The target was methyl coenzyme M reductase subunit gamma from Rothia.

Target sequence: MLLDMRLQQSPFHSRLLAAQPHTRKEPTMMFNRSSIAALSAAMMLTLSACSGGSQVNAESSASTSASAESASAEASATPTPSPTPTGSEVVEIRAAVDTTVDSEEARKAAGEAAKQVLEQDVRLRNAWMQGNLEHTSEKDLAKYMEPKGVKSTLDGFADLRETLQEGPFSGQIEIRDVEVVEVSASTDQNGQSTPNAVVRVQYCEDWGSLRWPTGEPIVLDDSLATEEMRENIMIRRPDGVFVIQSGRKVQGDCKPSQH

Starting minibinder sequence: LDFEDFDLNQPPIIPDDITLEEIRELAEYLEENGALELIEEGDYKLYKALYEDESDNEKYYILSDDGLIRIEVLDNGDIIISRQYGADSD

Predicted starting complex, target first:
Amino acid sequence: MLLDMRLQQSPFHSRLLAAQPHTRKEPTMMFNRSSIAALSAAMMLTLSACSGGSQVNAESSASTSASAESASAEASATPTPSPTPTGSEVVEIRAAVDTTVDSEEARKAAGEAAKQVLEQDVRLRNAWMQGNLEHTSEKDLAKYMEPKGVKSTLDGFADLRETLQEGPFSGQIEIRDVEVVEVSASTDQNGQSTPNAVVRVQYCEDWGSLRWPTGEPIVLDDSLATEEMRENIMIRRPDGVFVIQSGRKVQGDCKPSQH
Amino acid sequence: LDFEDFDLNQPPIIPDDITLEEIRELAEYLEENGALELIEEGDYKLYKALYEDESDNEKYYILSDDGLIRIEVLDNGDIIISRQYGADSD
């Protein structure tokens, strides 16, 4: 009982740390116009032409989005152990090519950008659990996640800071079997589609080495599981930056870890 | 296909070798158990997914003789349309 509440409220738990809403079920009260408009647009798209398999190519616009920054992969003979930059620095991630054209190269580049966003998310969460909180402002977090994720992450930092008063966590979150399972267009409320703007990434997230500051293992729920299958939706913002839109647990078991 | 293995609070995992008839049976099972709501029926069936997940994205399914399409509504109102089953050659 107590362990379950701590795990579910932990800021490092995937549900709390990923760009995901909490289970607050108060949608803004509203005339649910966005959902109705979006459903109507979807029905029009599916009815207007052959709806099978073809993604509509929006051949417009271009923007040359250059690859974001280089992570310098330096292959010097033996890398000298240099001071590790703080692992909490947040960078904007862009695809290597213009993804607003519908090509196999653009599709792969969007997939690679989304994987880099996921890798950054894991790096940042590990850095935070080790006490590296220098780059955790709303502005920093907005570089790689949508506003709902920023809010939920900021809300989790109070619990994390309280826990860190006892010392850092040890071990780390690991991911494996990362797969881009879908690259698709997004369609706005005016019916305008942007190709390669949505990337769905599935992966196994593994907490098995992670320990509380007190040295106790971390488990995700009553099952004593230390890993789970997860999915993120990454989106391309209009300025070309890929960010986390949402994350969720998915059904299924992780494949066994290989030693 | 064993429907009792599905967690009704999460999207089902659809096997690669599922048939359209099995998808229809799955959709009926999920509707009977409160995981889907039938919104419209005609030449196709339009379902709303009632399972809640951490994404908060609304999800809809169009099931027809052409297969299965998922529609996912993002919090900014943009939508994702993806084919979950069926051939592109319709």

All structures and changes in binding described here came from computation, not experiment.

Round 1 introduced p.Asp7Gln/p.Ser55Arg/p.Ile79Met/p.Asp88Ile, and predicted affinity stayed about the same. The binder sat differently, with Gln7 losing a backbone hydrogen bond to the target's Gln251 and Arg55 approaching the like-charged target Arg15. Met79 lay against target Leu39 instead of Ala42 and kept its backbone bond to Thr187, while position 88 remained outside the interface. The starting design stayed the running best.

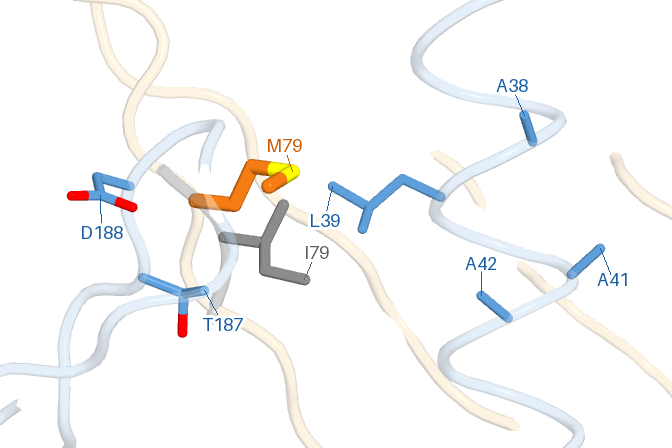
Replacement p.Ile79Met near target Leu39, Ala42 and Thr187, with the old side chain gray, the new one orange and target residues blue. The close-ups each come from a single predicted structure, whose polar contacts are dashed; the text goes by what most predictions agree on, which may be fewer bonds.

In round 2, p.Ile13Val/p.Asn57His/p.Tyr60Asp/p.Ile79Leu was predicted to bind far more weakly. No reliable complex emerged, so only the old contacts offered clues. Binder Asn57 had hydrogen-bonded to target Gln245, and Tyr60 had covered target Leu39. A charged aspartate would plausibly suit that leucine poorly, though no single replacement could be blamed.

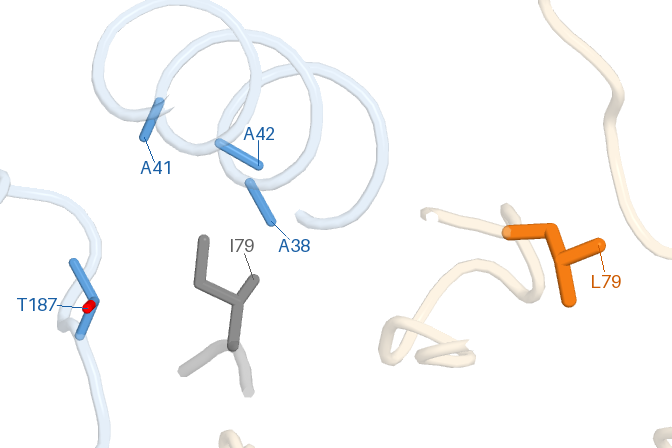
Replacement p.Ile79Leu, overlaid on the earlier pose, beside target Ala42 and Thr187.

Round 3 tried p.Ile13Met/p.Asp53Pro/p.Asn57Tyr/p.Arg70Tyr, which was expected to reduce affinity greatly. Its placement was uncertain. The binder's Asp53 and Arg70 had formed salt bridges with the target's Arg248 and Glu182, respectively, and neither proline nor tyrosine could supply those charges.

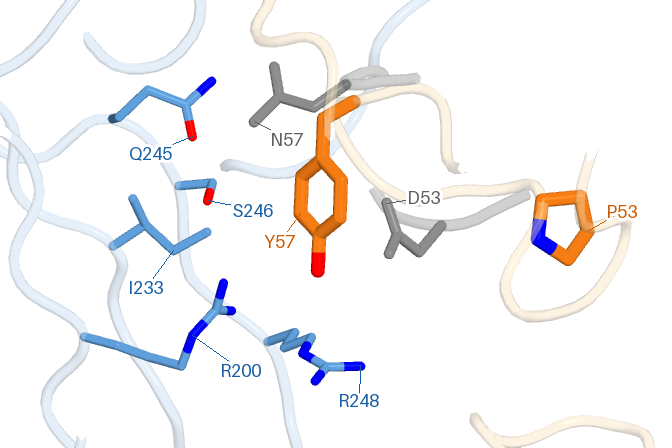
Replacements p.Asn57Tyr/p.Asp53Pro with target Gln245, Ser246 and Arg248.

With p.Pro12Asn/p.Ile71Phe/p.Leu74His/p.Arg83Leu, round 4 gave a design predicted to bind much more weakly. It could not be positioned with confidence. Binder Ile71 had rested against target Ala42, where a phenyl ring may have been too bulky. The other replaced residues had only grazed the target, so their contacts explained little.

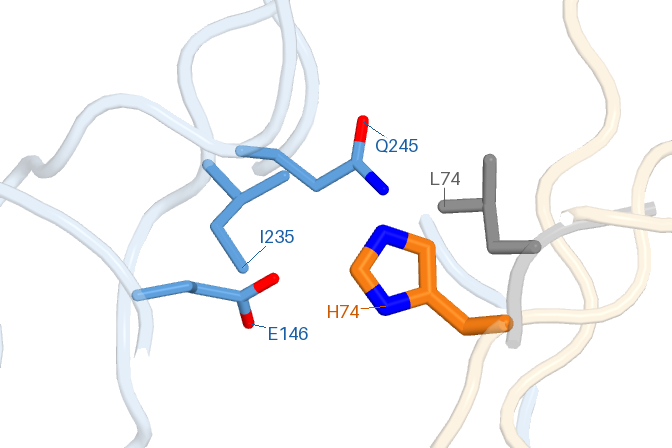
Replacement p.Leu74His near target Ile235 and Gln245.

The round 5 set, p.Ile13Val/p.Arg70Met/p.Leu74Asn/p.Arg83Glu, was expected to reduce affinity sharply. No dependable binding arrangement was found. Methionine could not reproduce the salt bridge from binder Arg70 to target Glu182, and asparagine put a polar group where Leu74 had brushed target Ile235. Either might have contributed.

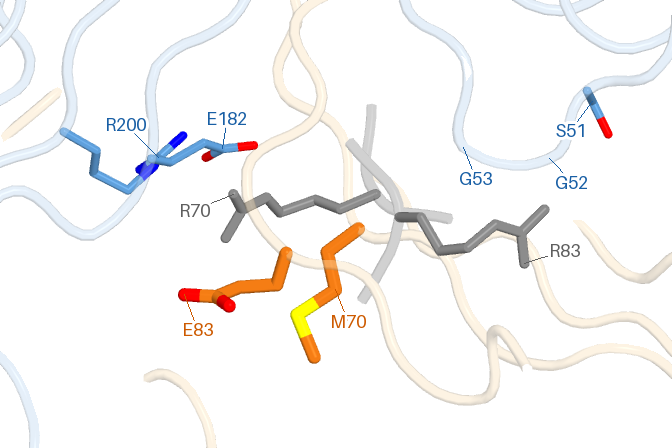
Replacements p.Arg83Glu/p.Arg70Met, overlaid on the earlier pose, near target Gly53, Glu182 and Arg200.

Round 6 combined p.Leu46Phe/p.Asp53Glu/p.Glu72Ala/p.Gly77Ser, and the variant was predicted to bind far more weakly. Its position was unresolved. Alanine removed the binder carboxylate that had paired with target Arg200, a plausible cost. Glu53 kept the charge that had faced target Arg248 but lengthened its reach, and Phe46 added bulk where leucine had met target Leu39.

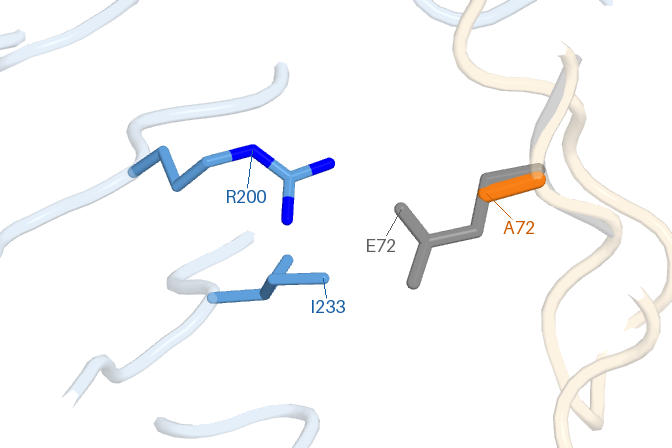
Replacement p.Glu72Ala, overlaid on the earlier pose, beside target Arg200 and Ile233.

In round 7, p.Glu54Gly/p.Arg70His/p.Leu74His/p.Asp88Pro was expected to reduce affinity substantially. The modelled complex was unreliable. Binder Glu54 had lain against the target's Arg15 and Arg248, formed a salt bridge with Arg230 and hydrogen-bonded to the backbone of Lys249. Glycine offered nothing to this basic patch, while the mostly neutral His70 was probably a poor partner for target Glu182.

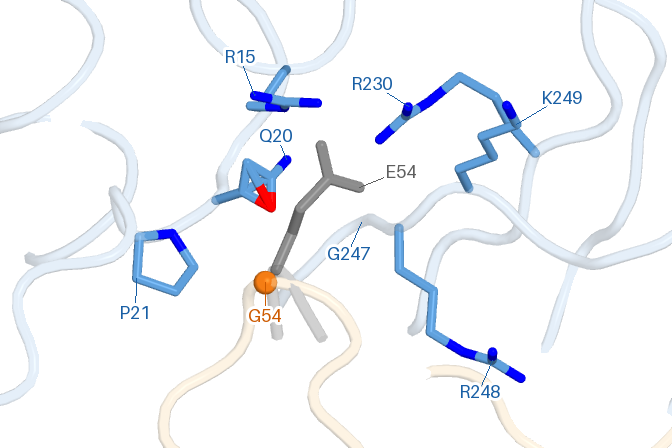
Replacement p.Glu54Gly, overlaid on the earlier pose, among target Arg15, Arg230, Arg248 and Lys249.

Round 8 brought p.Pro11Leu/p.Tyr44Leu/p.Glu58Leu/p.Leu74Gln, predicted to bind much more weakly. It had no trustworthy placement. Binder Pro11 had touched target Arg248 and made a backbone bond to Gln251, so losing its rigid ring may have loosened that loop. Leucines also displaced Tyr44 from target Met43 and removed the side chain that had hydrogen-bonded to target Ser35.

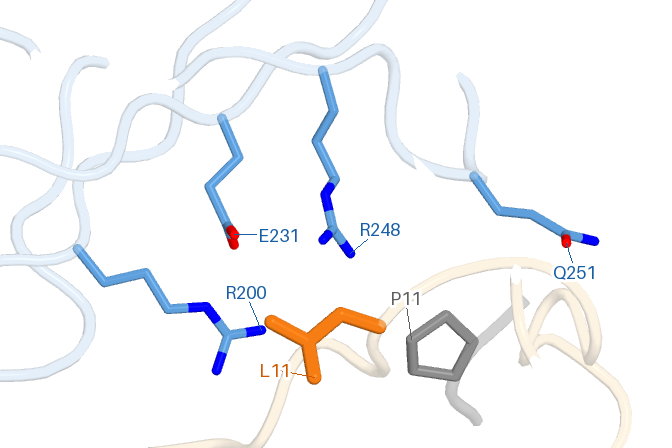
Replacement p.Pro11Leu near target Arg248 and Gln251.

The round 9 pair, p.Lys59Ile/p.Gln84Leu, was expected to enhance affinity. Neither original residue had held a steady contact, Ile59 only grazed target Arg248, and Leu84 stayed clear. The binder shifted, however, and its Gln10, Asp56 and Asn57 gained contacts with target Lys249, Lys148 and Ser246, respectively. Removing a positive charge near arginine, or placing isoleucine in a strand, may have helped indirectly. This design became the running best.

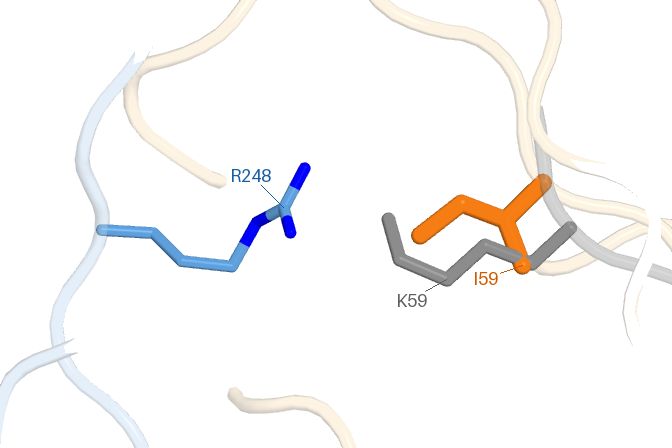
Replacement p.Lys59Ile beside target Arg248.

Round 10 added p.Tyr44Arg/p.Glu72Trp/p.Asp78Arg/p.Ile79Met, and the result was predicted to bind far more weakly. Trp72 lay against the target's Arg200 and Arg248 but could not preserve glutamate's salt bridges to them. Arg44 gave up tyrosine's packing around target Ala41. Although Arg78 paired with target Glu146 and Met79 kept its backbone bond, the binder moved and its N-terminal loop lost contacts with target Gln251. The new interactions apparently did not compensate.

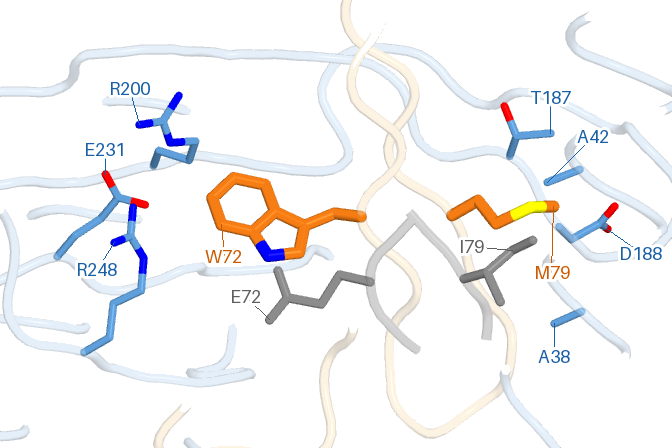
Replacements p.Ile79Met/p.Glu72Trp with target Ala42, Thr187, Arg200 and Arg248.

In round 11, p.Gln10Glu/p.Ile62Leu/p.Ile81Val/p.Ser82Arg was expected to reduce affinity. Glu10 added a hydrogen bond to the backbone of target Gln251, Arg82 formed a salt bridge with target Glu182, and Val81 still met target Met43. But Leu62 lost isoleucine's contact with target Ser40, and as the binder shifted, its Glu54 parted from target Arg230. Local gains seemed to be outweighed by losses elsewhere.

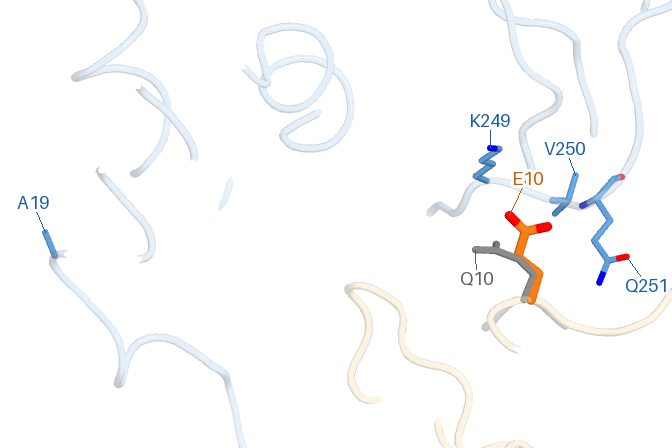
Replacement p.Gln10Glu beside target Lys249, Val250 and Gln251.

Round 12 tested p.Gln10Val/p.Glu37Lys/p.Asp78Asn/p.Ile79Thr, which was predicted to bind more tightly. Val10 kept the packing along target Lys249 to Gln251, and although its own backbone bond disappeared, binder Pro11 gained one to the backbone of Gln251. Asn78 hydrogen-bonded to target Ser186 and removed a negative charge beside Asp188, plausibly a better match. Thr79 retained the backbone bond to target Thr187, while Lys37 gave up a salt bridge to target Arg33. The whole set was carried into the running best.

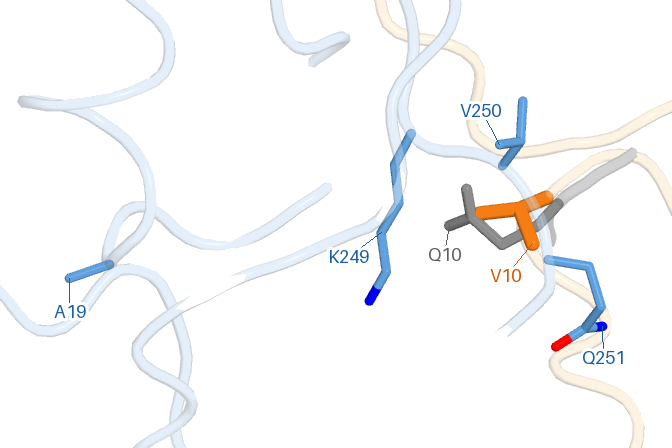
Replacement p.Gln10Val beside target Lys249, Val250 and Gln251.

With p.Asp7Tyr/p.Glu54Trp, round 13 produced a variant expected to reduce affinity greatly. Binder Asp7 and Glu54 had formed salt bridges with target Lys249 and Arg230, respectively. Tyr7 merely leaned on target Gln251, Trp54 found no lasting partner, and binder Asp53 lost its bridge to target Arg248. Aromatic bulk appeared a poor substitute for negative charge on this basic surface.

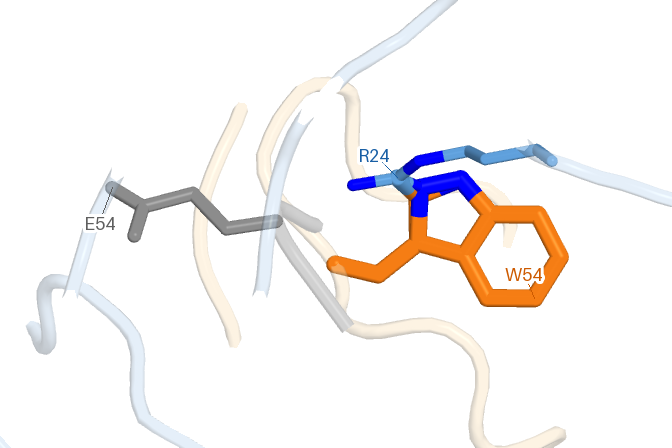
Replacement p.Glu54Trp near target Arg24, with the old binder overlaid on the new pose.

The round 14 variant, p.Arg70His/p.Ile81Ser, was predicted to bind more weakly. His70 eased the like-charge encounter with target Arg200 but lost the salt bridge to Glu182. The small, polar Ser81 abandoned isoleucine's hydrophobic contact with target Met43. Either loss could have accounted for the decline.

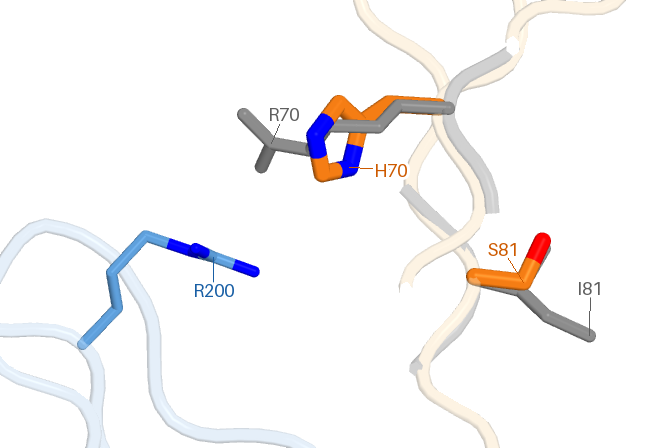
Replacements p.Ile81Ser/p.Arg70His near target Arg200, with the old binder overlaid on the new pose.

Round 15 introduced p.Pro11Lys/p.Gly34Glu/p.Lys37Trp/p.Ser82Leu, expected to reduce affinity. The binder adopted another orientation. Lys11 kept proline's contacts and added a salt bridge to target Glu231, Trp37 reached target Pro21, and Glu34 made no steady contact. Leu82 set a nonpolar group against target Glu182, where serine had made a hydrogen bond. That mismatch may have mattered, but the contacts did not clearly explain the result.

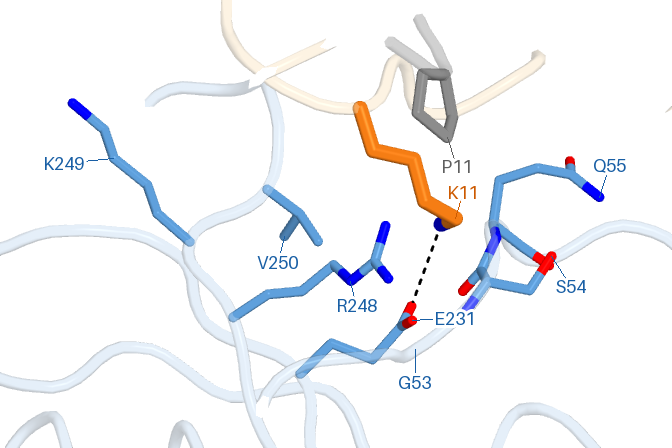
Replacement p.Pro11Lys near target Glu231, Arg248 and Lys249.

In round 16, p.Val10Gln/p.Ile59Lys/p.Asn78Asp/p.Thr79Ile restored four starting residues and was predicted to bind more weakly. Gln10 touched only target Gln251, Lys59 left the interface, and Asp78 lost the hydrogen bond to target Ser186. Binder Arg70 also separated from target Glu182. Ile79 gained packing against target Phe31 and Leu39, apparently not enough. The reversal suggested that these positions, as a group, contributed to the earlier gains.

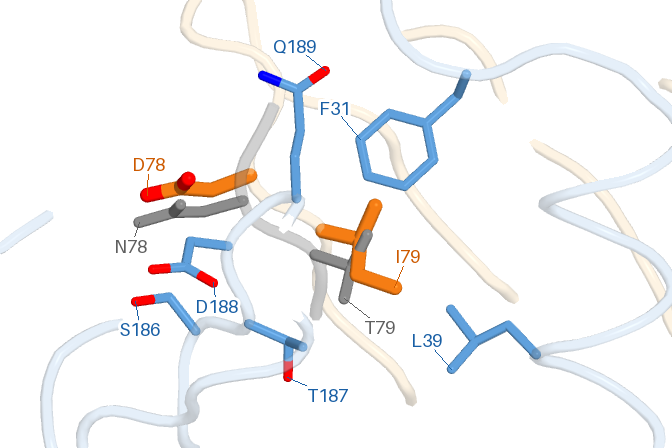
Replacements p.Thr79Ile/p.Asn78Asp with target Phe31, Leu39, Ser186, Thr187 and Asp188.

Round 17 tried p.Phe6Tyr/p.Ala27Met/p.Leu30Tyr/p.Ile80Val, which was expected to enhance affinity. Tyr6 settled against target Gln251, which phenylalanine had only brushed, and Tyr30 reached from a binder helix to hydrogen-bond with the same glutamine. Val80 kept target Val198 but let go of Ile233, Met27 made no steady contact, and Pro11 lost its backbone bond. Fuller engagement of Gln251 was a plausible reason for the gain, though no replacement was isolated. This became the running best.

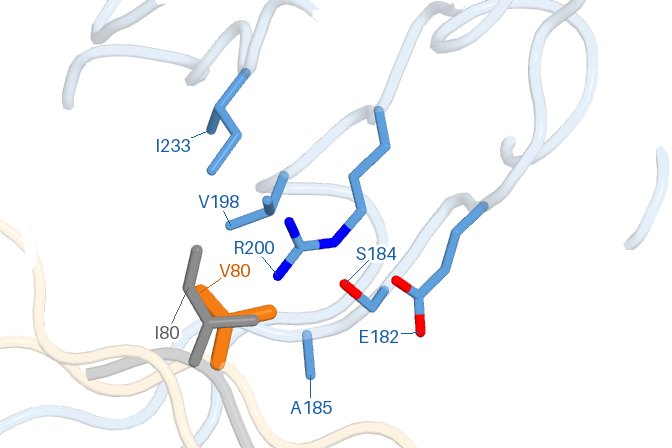
Replacement p.Ile80Val near target Val198 and Ile233.

The round 17 design was the best overall, combining the replacements from rounds 9, 12 and 17. It had a confidently modelled interface and was predicted to bind far more tightly than the starting design.

Final sequence: LDFEDYDLNVPPIIPDDITLEEIRELMEYYEENGALKLIEEGDYKLYKALYEDESDNEIYYILSDDGLIRIEVLDNGNTVISRLYGADSD

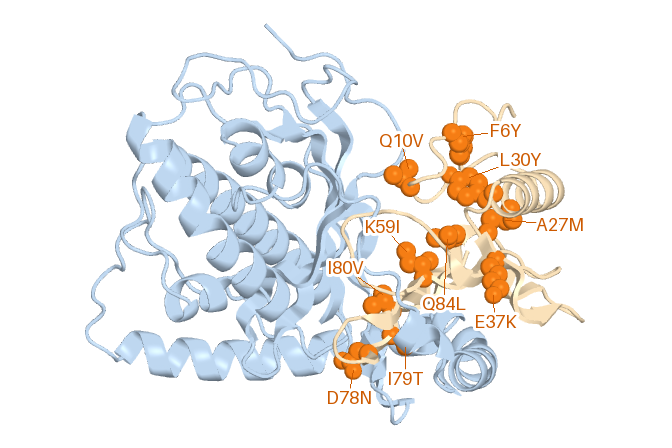
The final complex, with the target pale blue, the binder pale orange and side chains differing from the start shown as orange spheres.

For this target, the predictions favored acidic binder residues facing its basic surface: Asp7 at Lys249, Asp53 at Arg248, Glu54 at Arg230, Glu72 at Arg200 and Arg248, and Asp56 and Asp75 at Lys148. Target Glu182 was served by a positive charge and a small hydrogen-bond donor, the binder's Arg70 and Ser82.

Neutral polar groups suited other sites. Binder Asn57 bonded to target Gln245 and Ser246, and Asn78 to Ser186, while position 79 paired through its backbone with Thr187 and did not need a large side chain. Target Gln251 was surrounded by the binder's Tyr6, Val10, Ile13 and Tyr30. Hydrophobic packing came from binder Ile62, Ile69, Ile71 and Ile81 at target Met43, Ile39 and Tyr60 at target Ile36, and Val80 at target Val198.

Because replacements always came in groups, the cautions remained inferences. The predictions disfavored sets that stripped the charge from binder positions 53, 54, 70 or 72, made position 74 or 81 polar, or replaced Pro11 or Ser82. They also argued against accepting a new salt bridge at the cost of established contacts elsewhere.